Scientist: The target is a NodB homology domain-containing protein from Bdellovibrio: MKTKSLFFRNDDLGWMPQQFERLLELFRKHELILCTAAIPLYCHDSYKKGAFAADKNVLEIHSHGYSHLDHQTEGKKAEFGSSRTTEAVTHDLTRSLQITRDLFPELYFEAFTPPWNRIEDRFIPVLKEVGFKVLSRDGDKTLPAAGLSEINIHVDVHTSKKGKLTSSGAIWEQVQSNWNSSDLCGVMLHHKHMDDSDFTTLDAFLGEVKAKGIPVLSYREIYEGNRGN

The starting nanobody, numbered sequentially along its chain, is: QVQLVESGGGLVQPGGSLRLSCAASGFTISNNLMYWVRQAPGKGPEWLSHMGSYNGNKKYTDSVKGRFTISRDNAKNTLYLQMNSLKPDDTAVYYCVALIKIGTYKFYWGQGTQVTVSS

Colleague: All structures and binding outcomes here are computed predictions, not measurements.

Scientist: In which direction do the binder swaps L to R at position 33, Y to N at 35 and Y to N at 105 push binding?

Colleague: Sharply downward, in the prediction. Originally, binder L33 rests against target L217 and E221, Y35 grazes L217, and Y105 lies against target L184, I222 and N226. The variant cannot be placed reliably. Losing hydrophobic contact may be the cause, but no swap can be singled out.

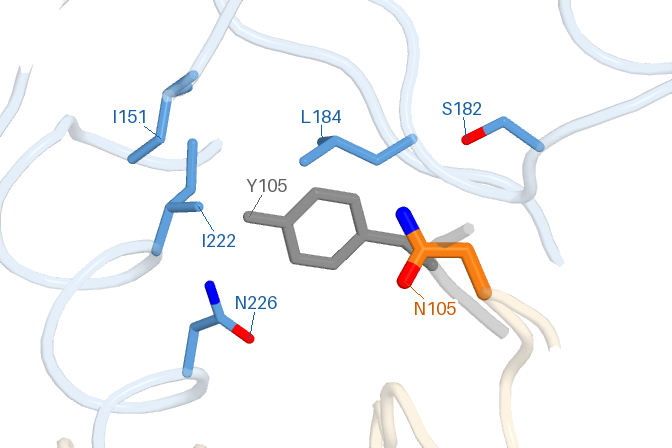
Y to N at 105 is overlaid on the earlier pose near target L184, I222 and N226, with the old side chain gray, the new orange and target residues blue. The close-ups each come from a single predicted structure, whose polar contacts are dashed; the text counts only contacts that most of the models share.

Scientist: Do N to Y at position 31 and L to N at 33 make a better binder?

Colleague: No, a far worse one is predicted, with no dependable pose. In the baseline, CDR1's N31 touches target G228. Polar asparagine at 33 probably replaces leucine poorly beside target L217, though the bulkier tyrosine could also matter.

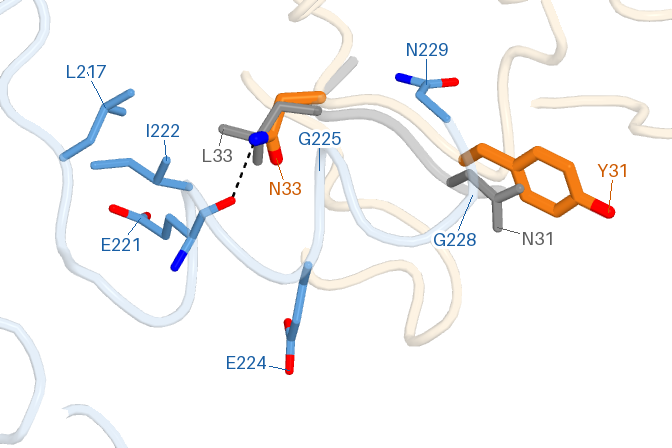
N to Y at 31 and L to N at 33 appear with target L217, E221 and G228.

Scientist: With L to K at position 33, K to Q at 59 and F to H at 107, is binding preserved?

Colleague: No, predicted binding is greatly reduced. The new contacts are uncertain, but neutral glutamine cannot keep binder K59's salt bridge to target E221. Both other swaps remove hydrophobic side chains, including F107, which lies along target T3, K4, S5 and D183.

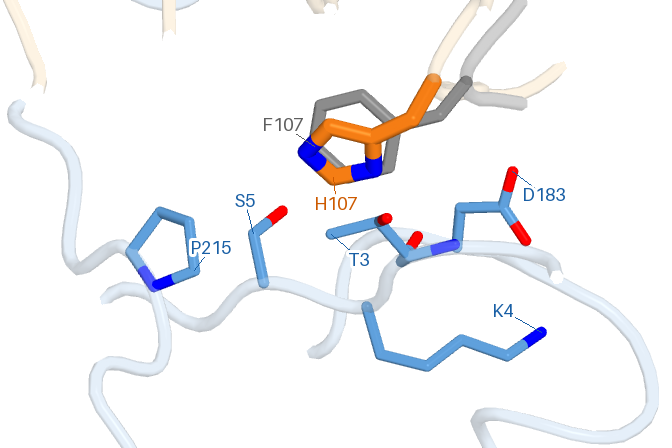
F to H at 107 is shown beside target T3, K4, S5 and D183.

Scientist: Do G to M at position 52, S to Y at 53 and L to Q at 99 improve binding, or are they a liability?

Colleague: They're a severe predicted liability. Binder G52 skims target E224, S53 hydrogen-bonds to that residue's backbone, and L99 brushes target L217. Larger residues might crowd CDR2, but there is no trustworthy pose to confirm it.

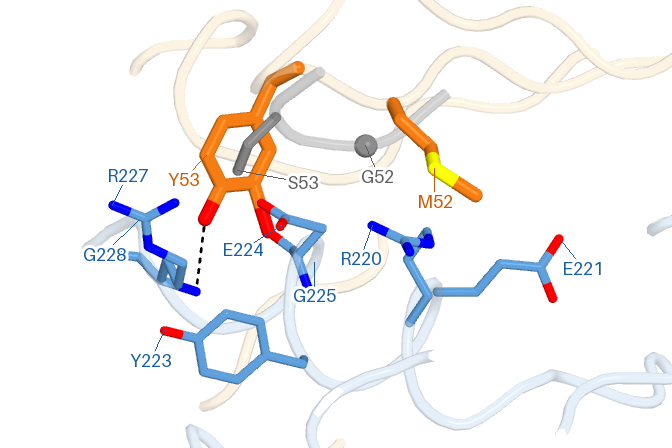
G to M at 52 and S to Y at 53 appear near target E221, E224 and G225.

Scientist: Which way do K to N at position 59 and T to L at 104 push binding?

Colleague: Far downward, as modelled, leaving the placement unresolved. Asparagine lacks the charge to pair with target E221, and leucine lacks threonine's hydroxyl for bonding to the backbone of target S181. Either loss could contribute.

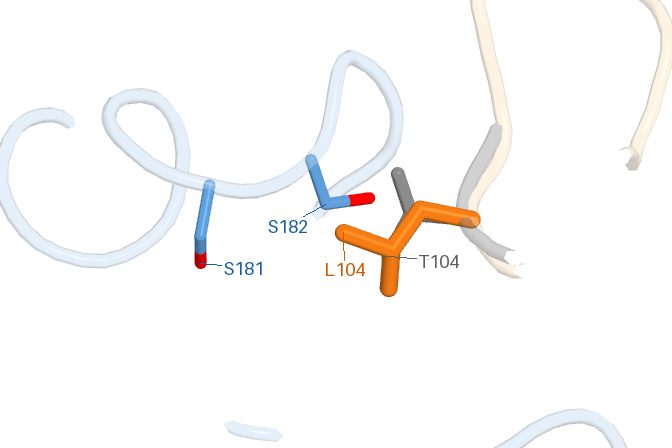
T to L at 104 is shown with target S181 and S182.

Scientist: Do N to Q at position 32 and S to P at 53 make this a better binder?

Colleague: No, a worse one, by prediction. Binder N32 only brushes the target, whereas S53 hydrogen-bonds to target E224. Proline removes the hydroxyl and restricts the backbone, which may distort CDR2, though the variant's position is unclear.

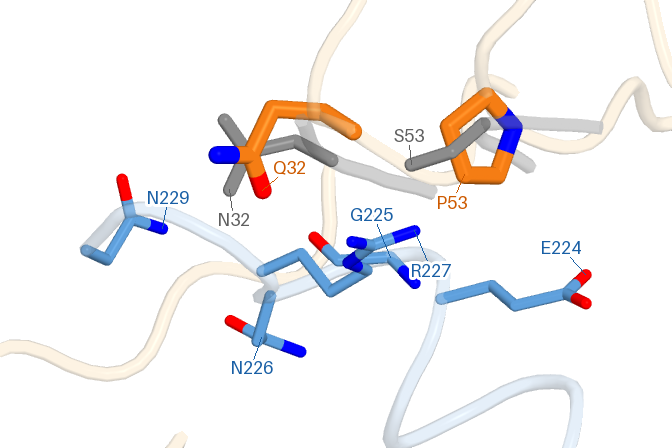
N to Q at 32 and S to P at 53 appear beside target E224, G225 and N229.

Scientist: Is binding preserved with N to S at position 31 and Y to H at 54?

Colleague: Yes, predicted binding is essentially preserved. Binder S31 trades firmer contact with target G228 for glancing ones along E224 to G228. H54 loses tyrosine's faint touch on target E224, while binder Q39 gains target M1. These small changes may balance out, and the starting design remains the baseline.

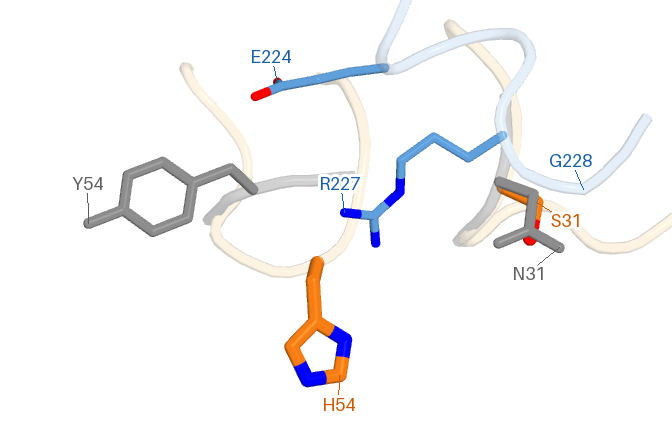
N to S at 31 and Y to H at 54 are shown near target E224, R227 and G228.

Scientist: Are N to Y at position 31 and L to F at 33 an improvement or a liability?

Colleague: A large liability, as computed, with no settled pose. Phenylalanine keeps position 33 hydrophobic, so shape may matter beside target L217 and E221. However, tyrosine again replaces binder N31 next to target G228 and could be responsible instead.

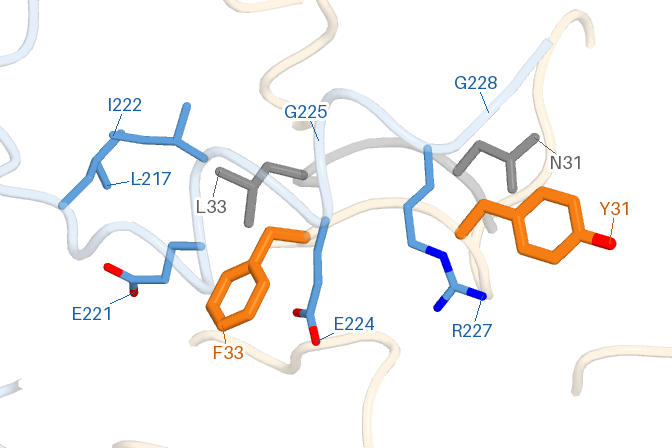
N to Y at 31 and L to F at 33 appear with target L217, E221 and G228.

Scientist: Where do N to Y at position 31, I to H at 100 and F to R at 107 take binding?

Colleague: Steeply downward, in the prediction. Binder I100 only grazes target N229, while F107 is well engaged. Arginine there might be repelled by target K4, but the new geometry is unreliable and binder Y31 is again a suspect.

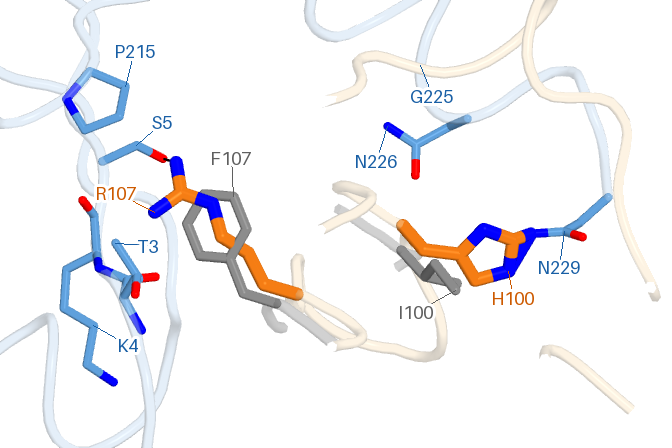
F to R at 107 and I to H at 100 are shown with target K4, S5, N226 and N229.

Scientist: Do L to F at position 99 and F to L at 107 make a better binder?

Colleague: Yes, they're predicted to, and this becomes the baseline. Where binder L99 hardly reaches target L217, F99 sits against both L184 and L217, plausibly filling a hydrophobic gap. Binder L107 gives up target T3 and S5 but keeps K4 and its backbone hydrogen bond to D183. Framework W47 also gains target G213.

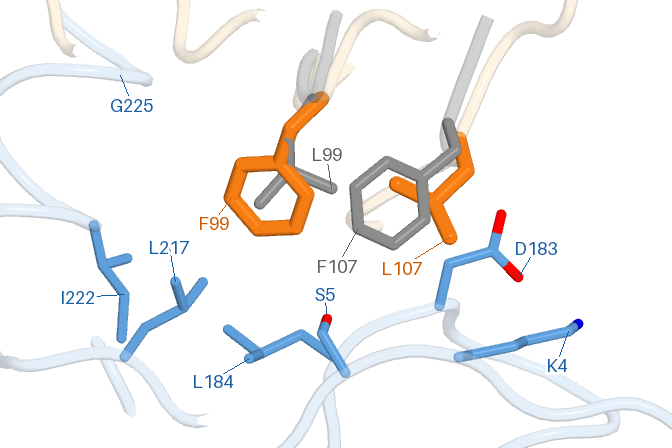
L to F at 99 and F to L at 107 appear among target K4, D183, L184 and L217.

Scientist: Is binding preserved with N to Y at position 32, N to S at 55 and I to D at 102?

Colleague: Preserved and improved, as modelled, so all three carry forward. Binder Y32 exchanges a hydrogen bond to target N229 for one to G228's backbone. Position 55, previously unengaged, now hydrogen-bonds to target E224 through backbone and side chain, while 102 makes no lasting contact either way. Binder D62 also gains a salt bridge to target K210. The added polar contacts may explain the gain.

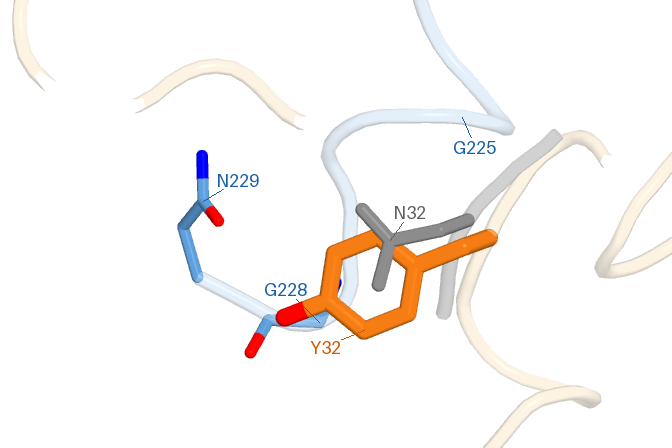
N to Y at 32 is shown beside target G225, G228 and N229.

Scientist: Do S to T at position 53 and Y to D at 105 help binding, or are they a liability?

Colleague: They're a major predicted liability, and no clear pose emerges. Aspartate would put a charge where the binder's aromatic ring covers target L184 and I222, which is probably costly. Threonine's extra methyl might also disturb the hydrogen bond to target E224.

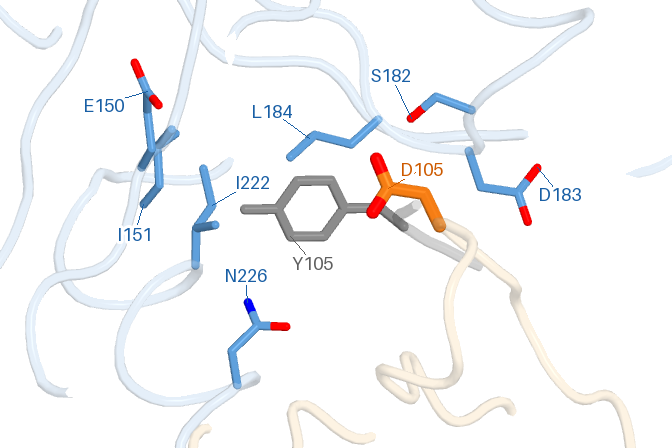
Y to D at 105 is overlaid on the earlier pose near target D183, L184, I222 and N226.

Scientist: In which direction do L to I at position 33 and H to I at 50 push binding?

Colleague: Downward, by prediction. Binder I33 keeps target L217 and adds E221, but I50 loses histidine's hydrogen bond to target E221 and merely skims P215. Depriving that carboxylate of a partner seems the likelier cause, although neither swap is isolated.

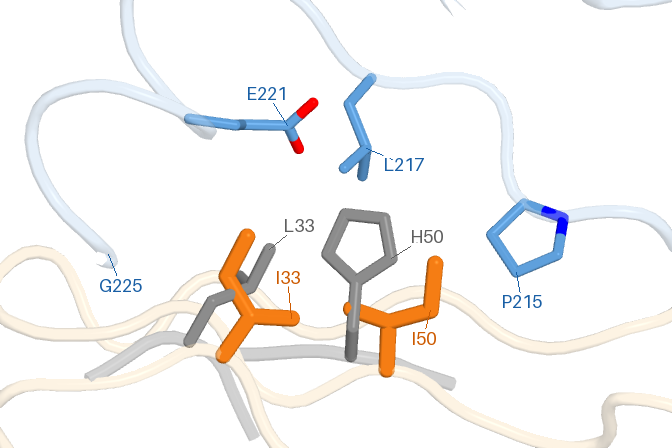
L to I at 33 and H to I at 50 appear with target P215, L217 and E221.

Scientist: Do S to G at position 53 and K to R at 106 make a better binder?

Colleague: Yes, in the prediction, and both join the baseline. The contacts don't explain it. Binder G53 loses serine's hydrogen bond to target E224, and R106, like the lysine, only brushes target D183, adding a faint touch on S181. Glycine may let the loop adopt an easier shape.

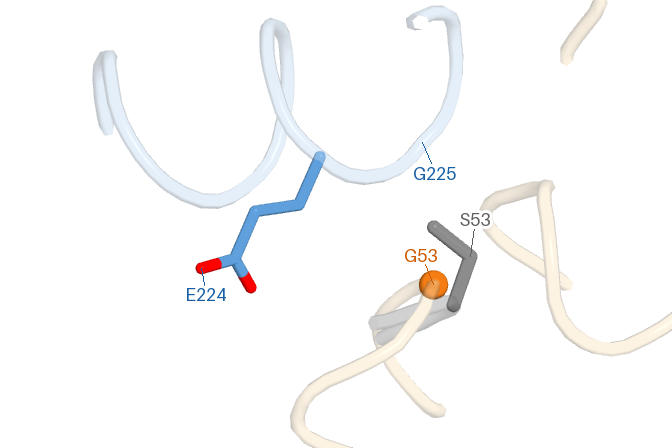
S to G at 53 is shown next to target E224 and G225.

Scientist: Is binding preserved with Y to F at position 35 and T to I at 104?

Colleague: Yes, it's expected to be about the same, and the baseline stays. The binder loses hydrogen bonds to target S5 and S182, but F35 still meets target P215, and binder Y32 gains a bond to target N229. Those hydroxyls appear dispensable, or their loss is offset.

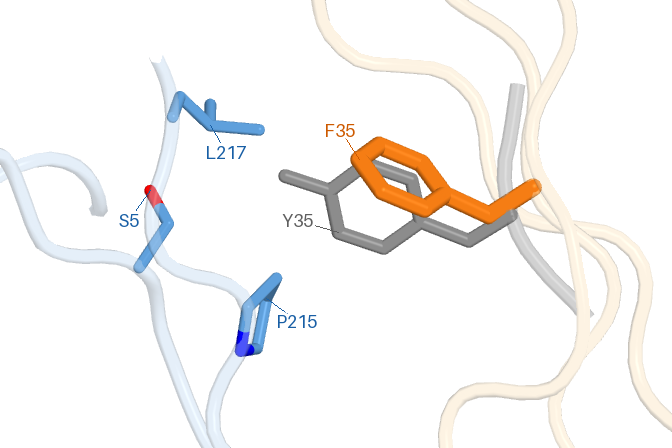
Y to F at 35 appears beside target S5, P215 and L217.

Scientist: Do Y to G at position 32, I to V at 100 and L to I at 107 improve binding, or are they a liability?

Colleague: They improve predicted binding and are kept. Binder I107 holds on to target D183 and adds K4 and S5. G32 gives up tyrosine's contact with target N226, V100 remains peripheral, and binder L33 shifts from target L217 to E221 and E224. A closer fit at 107 may help, but the credit belongs to the set.

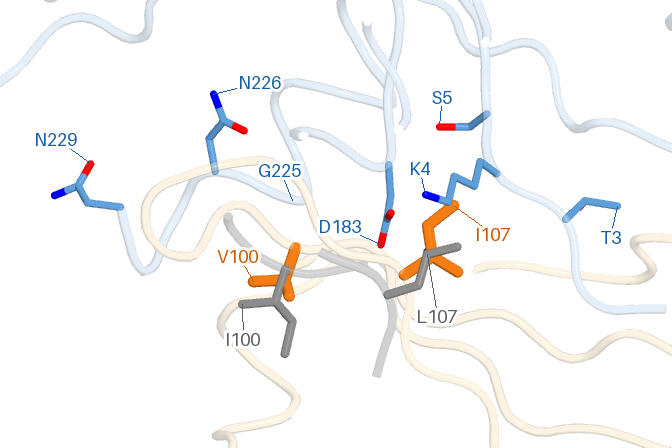
L to I at 107 and I to V at 100 are shown with target K4, S5, D183 and G225.

Scientist: Which design is best overall?

Colleague: That one, which has a confidently modelled interface and is predicted to bind far better than the start: QVQLVESGGGLVQPGGSLRLSCAASGFTISNGLMYWVRQAPGKGPEWLSHMGGYSGNKKYTDSVKGRFTISRDNAKNTLYLQMNSLKPDDTAVYYCVAFVKDGTYRIYWGQGTQVTVSS

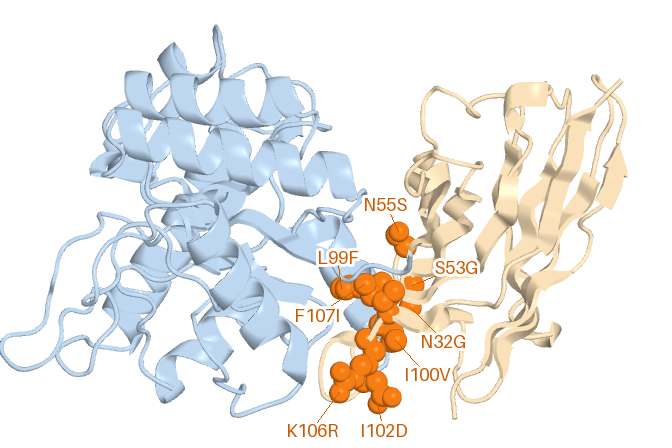
The whole final complex has the target pale blue, the binder pale orange and side chains that differ from the start as orange spheres.

Scientist: So what does this target want from a binder?

Colleague: The predictions favor CDR3 aromatics, F99 and Y105, over the target's hydrophobic L184, L217 and I222. They also favor an aliphatic residue at binder 107, whose backbone joins that of 105 in bonding to target D183. The target's acidic helix suits polar partners, with binder H50 and K59 at E221 and binder S55 at E224. Nearby, the best design keeps L33 and has glycines at 32 and 53.

The predictions disfavor designs with polar or charged replacements at binder 33, 99, 105 or 107, tyrosine at 31, anything larger than serine at 53, or lost partners for target E221. Since every swap comes with others, these preferences for individual positions remain inferences.